A binder for this site on a LAGLIDADG homing endonuclease domain-containing protein, from an unclassified Nitrososphaerota, had to cover a helical surface rich in methionine and leucine while accommodating the charged side chains around it. Burying oily groups is generally favorable, but burying a charge without a partner is costly.

Target sequence: MLEVNKKIQPGFFCDKSILENGIEFIGFINKLGRMEGAIFNSDINLTGERKEMYMMQLRLQSSMQDDFDSELGPVSYNVTERGKSKFVSIVNFPYIVLAIMKKSKNHIAAIGKIKTAIRNFPNFNRETTVKESDLV

Starting binder, a 70-residue minibinder: GSEDEAILAANLLKLMVKEKVREKYGEDAELSEEQKAILDEAFDAFMEAKNGTELYAIPMQYFDKLLETV

Structure prediction before any mutation:
């Protein structure tokens, strides 16, 4: 299927109001498992290749989950509760949107707010899929 | 696309191996030619994966093989 390569508009990343009420990080993971952009008050506590590995694992998890879409329907989101916070991965084609929030935060409400914010920033360029073939 | 998924899986496997090599030989250690050849084989296998489950399962076999070289 021909896929439209959409870019998140820079203006979305300038408006940190979405981080109010306990959302600490929102980032966009593309089909290659790379973070294309993020807004945050606190960055993910991972650096270098560990951060890359984590993002790739989230993308791979989504690919594995998609195997059951015909039987179980598509995945909307995953919630992983960790020692200090909740890591919410939201399926928002073509991205996995990673949101990190306080454990007390209502993640259902937060997911809705995040999806609305993304839809309200509509100016994506239409491009063909860009391949990255180099292995480092 | 299946090529994108193969690149994803291959890059993840490479990072996992690099982590082990660096743990043993230091931060500036490079992958050996043998390790690179095994990663090339893995990429071919990832290109033939039919679904996300196979993309997950293939790395386990190649990771074990790569660890034998560390």
């Amino acid at each position: 299927m021909l896929e439209v390569n959409k870019k998140i508009q820079p203006g979305f990343f300038c408006d940190k109001s979405i981080l109010e009420n306990g959302i600490e990080f929102i980032g966009f993971i593309n089909k290659l498992g790379r973070m294309e952009g993020a807004i945050f008050n606190s960055d993910i506590n991972l650096t270098g290749e560990r951060k890359e590995m984590y993002m790739m694992q989230l993308r791979l998890q989504s690919s594995m989950q998609d195997d059951f879409d015909s039987e179980l329907g598509p995945v909307s989101y995953n919630v992983t509760e960790r020692g200090k916070s909740k890591f919410v991965s939201i399926v928002n084609f073509p991205y996995i949107v990673l949101a990190i929030m306080k454990k007390s935060k209502n993640h259902i409400a937060a997911i809705g707010k995040i999806k609305t914010a993304i839809r309200n920033f509509p100016n994506f360029n239409r491009e063909t899929t860009v391949k990255e073939s180099d292995l480092v | 696309g299946s090529e994108d998924e193969a690149i994803l899986a291959a890059n993840l496997l490479k990072l996992m191996v690099k982590e082990k090599v660096r743990e043993k030989y230091g931060e500036d250690a490079e992958l050996s030619e043998e390790q690179k050849a095994i990663l090339d084989e893995a990429f071919d296998a990832f290109m033939e994966a039919k679904n996300g489950t196979e993309l997950y399962a293939i790395p386990m076999q190649y990771f074990d093989k790569l660890l034998e070289t560390v």

All structures and binding effects here were computed, not measured, and may be mistaken.

The binder's first helix laid D4 and I7 against the target's loop residue L32, and L8, N11, L12 and L15 along the target's M53, M56 and their neighbors. Binder E19 and R22 formed salt bridges with target R50 and E49. From the binder's third helix, G52 and T53 hydrogen-bonded to target D67, and Y56 rested on target L60 and M64. Each new design was built on, and compared with, the best so far, called the working design.

Following E5N/L12I/E19D, the target was predicted to be bound far worse than by the starting binder. No reliable pose emerged. Binder L12 had nestled among target M53, M56 and Q57, where isoleucine's branch near the backbone may have fitted poorly. Aspartate also shortened the reach of position 19 toward target R50, while E5 had only grazed target S63.

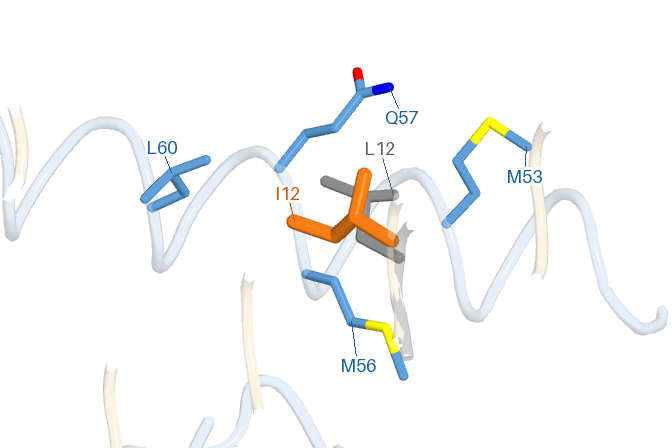
L12I beside target M53, M56, Q57 and L60, with the old side chain gray, the new one orange and target residues blue. The close-ups each come from a single predicted structure, whose polar contacts are dashed; the discussion ignores those that don't recur across predictions.

Introducing I7V/L8F was predicted to lower binding sharply, and left the binder's placement uncertain. Valine trimmed the side chain that met target L32. Binder L8 had lain against target M56, R59 and L60, and a rigid aromatic ring may have been too bulky there.

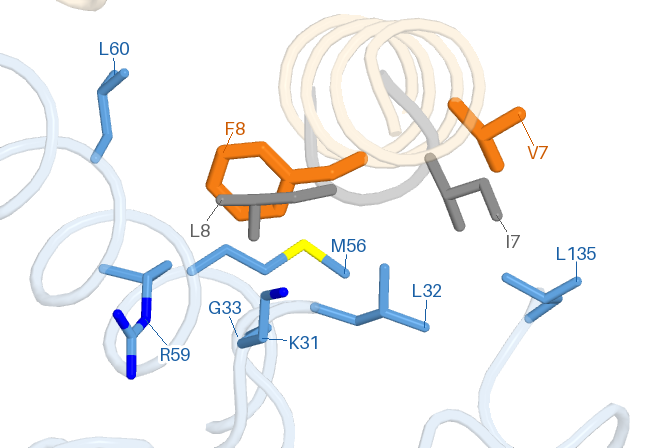
L8F and I7V with target L32, M56, R59 and L60.

E5Q/I7M/L8A was a large predicted regression, again without a dependable model of the complex. Alanine removed most of the leucine that had covered target M56, R59 and L60. Together with the phenylalanine design, this suggested a need for a medium-sized side chain at binder position 8, although neither mutation was tested alone.

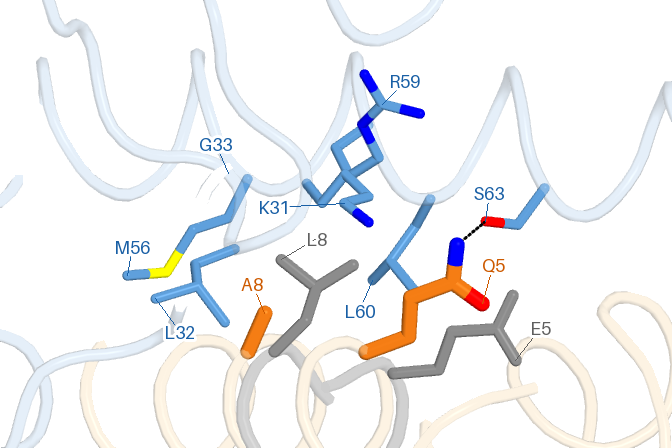
L8A and E5Q near target M56, R59, L60 and S63.

With E3D/D4Q/L12I, the target was expected to be bound far worse, and no convincing pose was found. Binder E3 had made no lasting contact, and D4 had leaned on target L32. The recurrence of L12I cast suspicion on it: isoleucine is as oily as leucine, but differs in shape and is less suited to a helix.

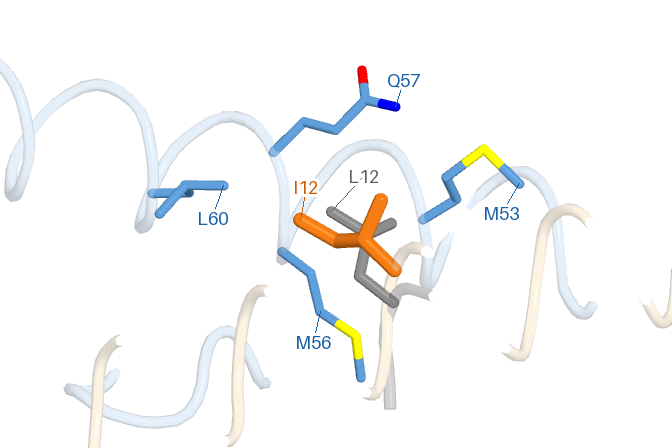
L12I facing target M53, M56, Q57 and L60.

Introducing E5D/E19Q/R22H lowered predicted binding, and the pose became uncertain. Glutamine removed the charge that had paired with target R50, and histidine, short and mostly neutral, was a poor substitute for the arginine that had reached target E49. Losing both salt bridges together was a plausible cause.

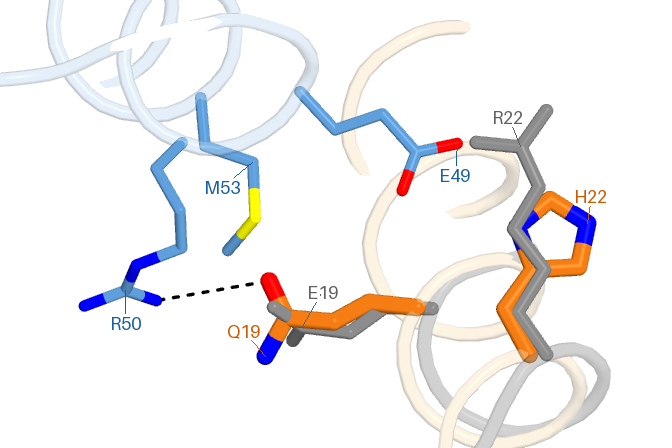
E19Q and R22H opposite target E49, R50 and M53.

T53N/K65I brought essentially no predicted change. Binder N53 preserved threonine's hydrogen bonds to target D67 and added one to the backbone of target M64, while position 65 made no stable contact before or after. An added hydrogen bond can gain little when it replaces one to water. The starting binder remained the working design.

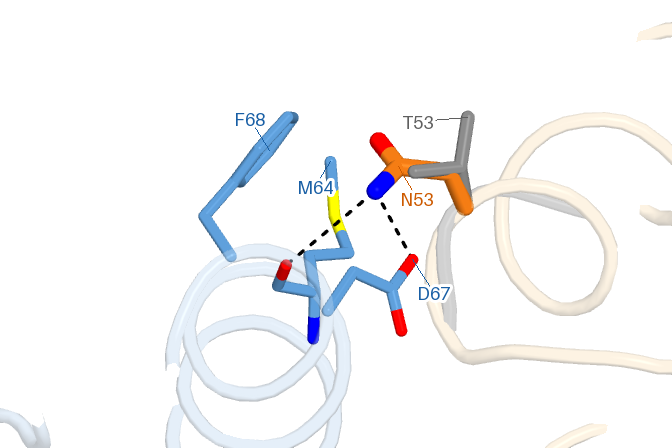
T53N beside target M64, D67 and F68.

Following D4I/K14I, the target was predicted to be bound better. Where binder D4 had met only target L32, isoleucine also reached K31 and V130. Binder I14 found target V136, which lysine had not engaged, and binder N11 gained contact with V136 and a hydrogen bond to the backbone of target D134. Replacing charges with hydrocarbon probably suited these nonpolar neighbors, though the two mutations could not be credited separately. This became the working design.

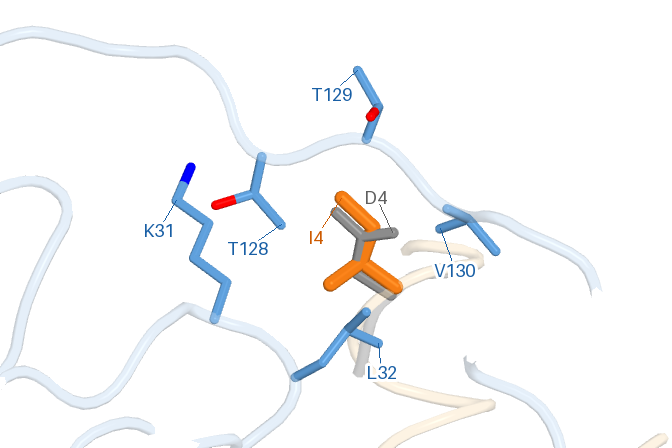
D4I among target K31, L32, T128, T129 and V130.

Introducing I7V/D40E/T53N left predicted binding about level with that of the new working design. The smaller binder V7 held on to target L32 and L135 but lost V130, which binder E3 now touched. Position 40 stayed out of the interface, and N53 again bonded to the backbone of target M64. None of these mutations was kept.

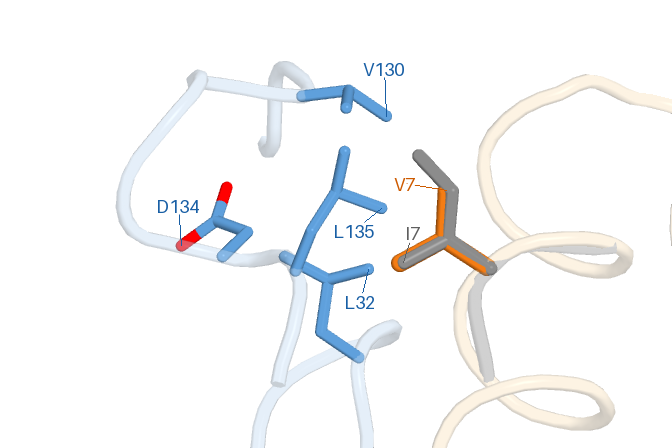
I7V near target L32, V130, D134 and L135.

I7R/L12Y/M16L was a predicted step backward. Binder I7 had rested on target L32, V130 and L135, whereas arginine only brushed L32, as might be expected of a charge offered to an oily patch. Binder Y12 hydrogen-bonded to target Q57 and reached L60, but gave up M53. Position 16 hardly met the target in either form. The bond from binder N11 to target D134 also disappeared, as did the contact of binder I14 with target V136.

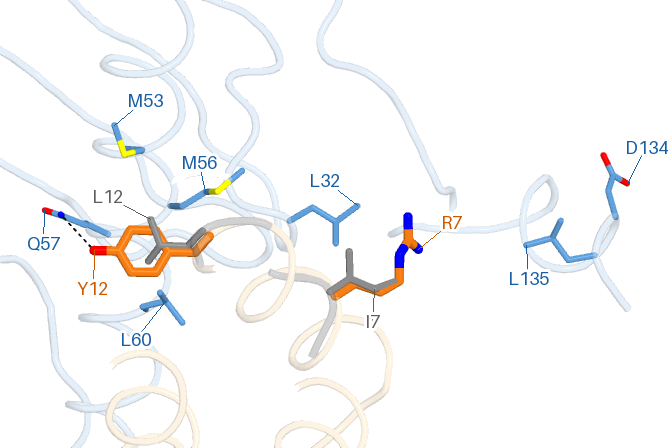
L12Y and I7R with target L32, M53, M56, Q57, L60 and L135.

After N11D/I14Y/E19F, predicted binding was far worse, with no trustworthy pose. Binder N11 had touched target M56 and hydrogen-bonded to the backbone at D134 and V136. Aspartate lacks the amide's hydrogen-bond donor and may have brought an unpaired charge into the interface. Tyrosine also added bulk beside target V136, and phenylalanine could not keep the salt bridge to target R50, so the cause remained open.

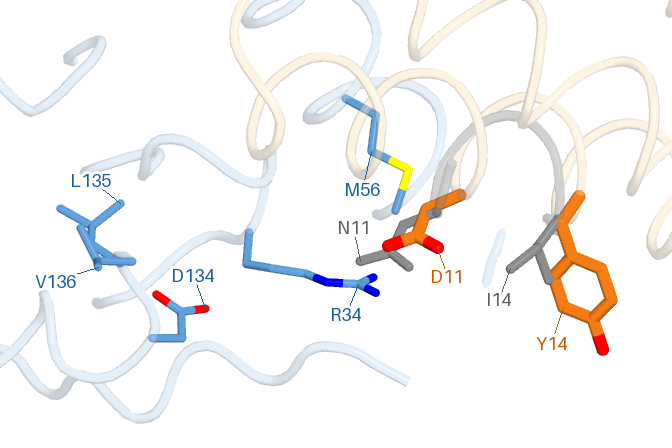
N11D and I14Y near target R34, M56, D134, L135 and V136.

Introducing I7R/R22L was expected to weaken binding greatly, and the complex could not be modelled with confidence. Arginine again replaced the isoleucine facing target L32, V130 and L135, while leucine removed the charge paired with target E49. Because an earlier design with I7R had retained a pose, losing binder R22 may have added to the damage.

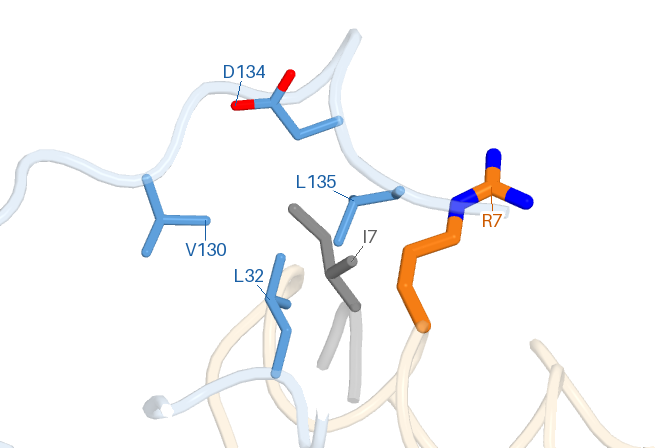
I7R beside target L32, V130, D134 and L135.

I7V/T53N amounted to no real predicted change, and was not kept. This time binder V7 retained target L32, V130 and L135. N53 made its extra bond to the backbone of target M64, while binder L55 lost contact with target L60. Valine thus appeared tolerable at position 7, which pointed toward L8F as the likelier problem in I7V/L8F.

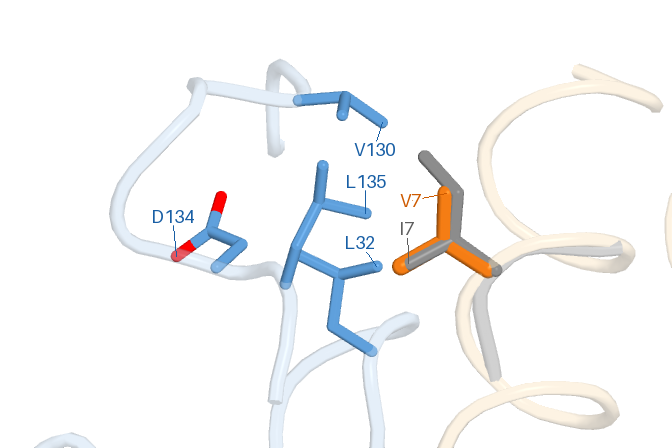
I7V facing target L32, V130, D134 and L135.

Following L8Q/L15N/G52N, the target was predicted to be bound far worse, and the binder had no well-defined placement. Binder L8 had covered target M56 and R59, and L15 had spanned target E49, E52, M53 and M56. Polar amides at both positions probably undermined the hydrophobic center of the interface. G52N also added a side chain where the binder's backbone had bonded to target D67.

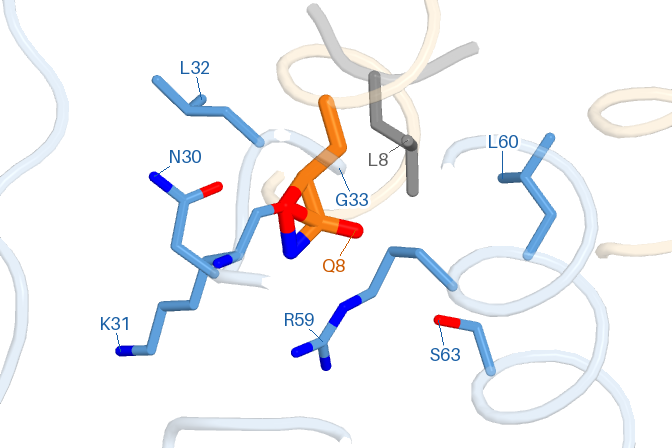
L8Q near target K31, L32, R59, L60 and S63.

Introducing L15R/K18F cut predicted binding steeply and yielded no credible pose. Binder K18 had only skimmed target V136, so the larger loss of contact was probably at L15. Although target E49 and E52 offered negative charge nearby, arginine would also have had to lie against M53 and M56, which were better matched to leucine.

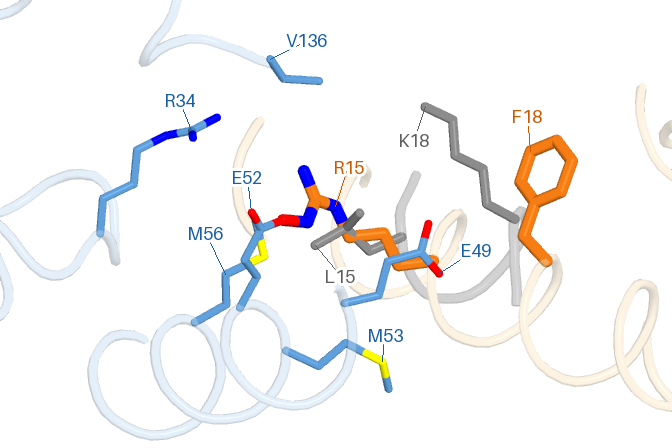
L15R and K18F with target E49, E52, M53, M56 and V136.

I14K/T53N/P59L was a large predicted improvement and became the working design. Restoring lysine at binder position 14 gave up the contact with target V136, while binder K18 gained a salt bridge to target E49. N53 lay against target M64, bonded to its backbone and kept a hydrogen bond to D67. Binder I4 lost target V130, and binder G52 lost its bond to target D67.

These contacts did not readily explain so large a gain, since T53N had appeared in neutral designs and binder L59 only grazed target L60. Proline lacks the backbone NH that a helix needs, so replacing it may have steadied the binder's third helix, but that effect was not isolated.

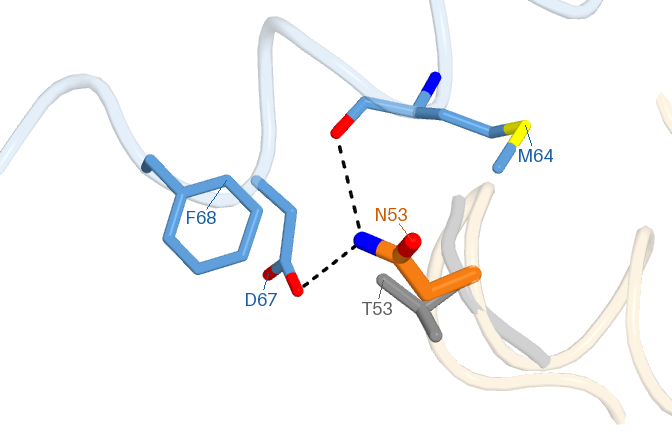
T53N against target M64, D67 and F68.

With I4F/E19K, the target was predicted to be bound worse than by this working design. Binder F4 kept target K31 and L32 and extended to T128 and V130. Lysine at position 19, however, lost the salt bridge to target R50 and the contact with M53, and binder L55 parted from target L60. Repulsion between lysine and R50 may have outweighed any benefit from the larger ring.

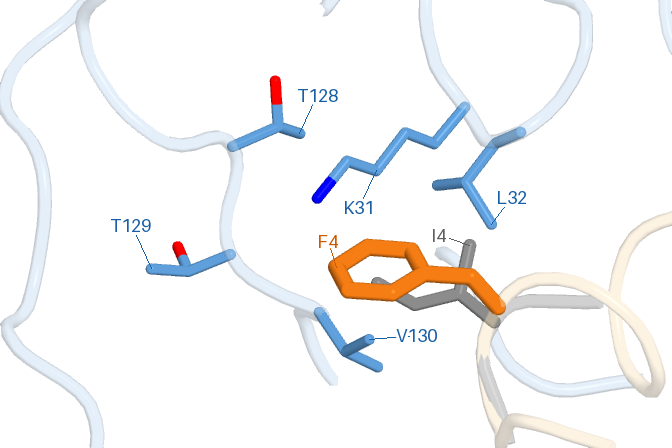
I4F with target K31, L32, T128, T129 and V130, the old binder laid onto the new pose.

Introducing E3R/E19F left predicted binding roughly intact, and the working design stayed as it was. Binder position 3 formed no persistent contact either way. F19 exchanged the salt bridge for packing against target E49, R50 and M53, suggesting that nonpolar contact could stand in for the charge pair. It also made E19F a less likely culprit in N11D/I14Y/E19F.

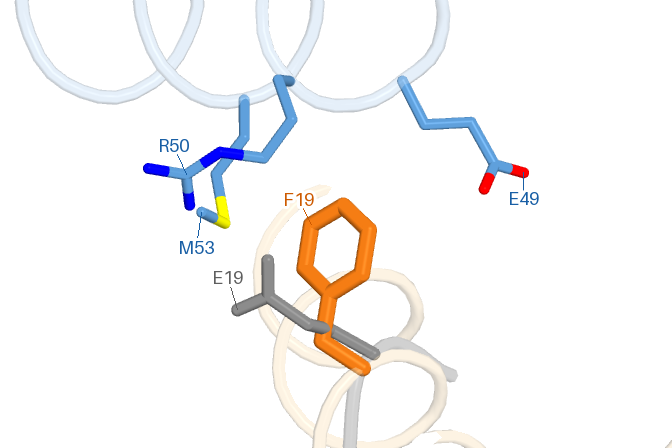
E19F beside target E49, R50 and M53.

The best design overall carried D4I/T53N/P59L, with position 14 back to its original lysine. It was predicted to bind far better than the starting binder, and its interface was modelled with confidence.

Best binder sequence: GSEIEAILAANLLKLMVKEKVREKYGEDAELSEEQKAILDEAFDAFMEAKNGNELYAILMQYFDKLLETV

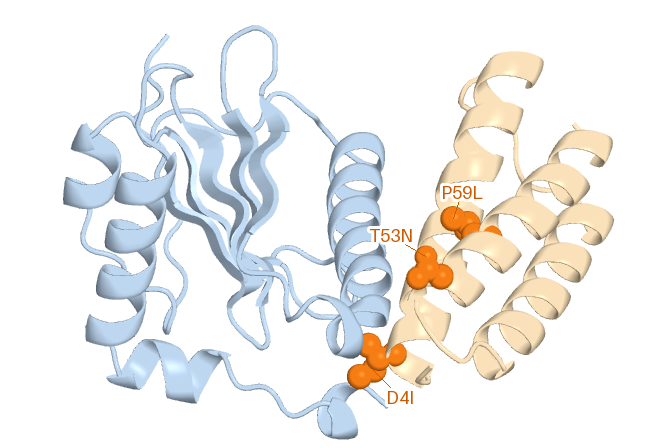
The whole final complex, with the target pale blue, the binder pale orange and side chains that differ from the start as orange spheres.

For this target, the predictions favored leucines at binder positions 8, 12 and 15, covering the surface around target M53 and M56, with N11 alongside. Every design that altered one of these fared worse, though always in the company of other mutations. Facing target L32, they favored isoleucine at position 4 and isoleucine or valine at position 7.

At the charged edge, the favored arrangement paired binder K18 and R22 with target E49, and set glutamate or phenylalanine at position 19 against target R50. In the third helix, it combined N53 at target M64 and D67, L55 and Y56 on target L60 and M64, and leucine in place of proline at position 59. The predictions argued against polar, charged or reshaped side chains in the leucine cluster, against positive charge at positions 7 and 19, and against giving up the arginine at position 22.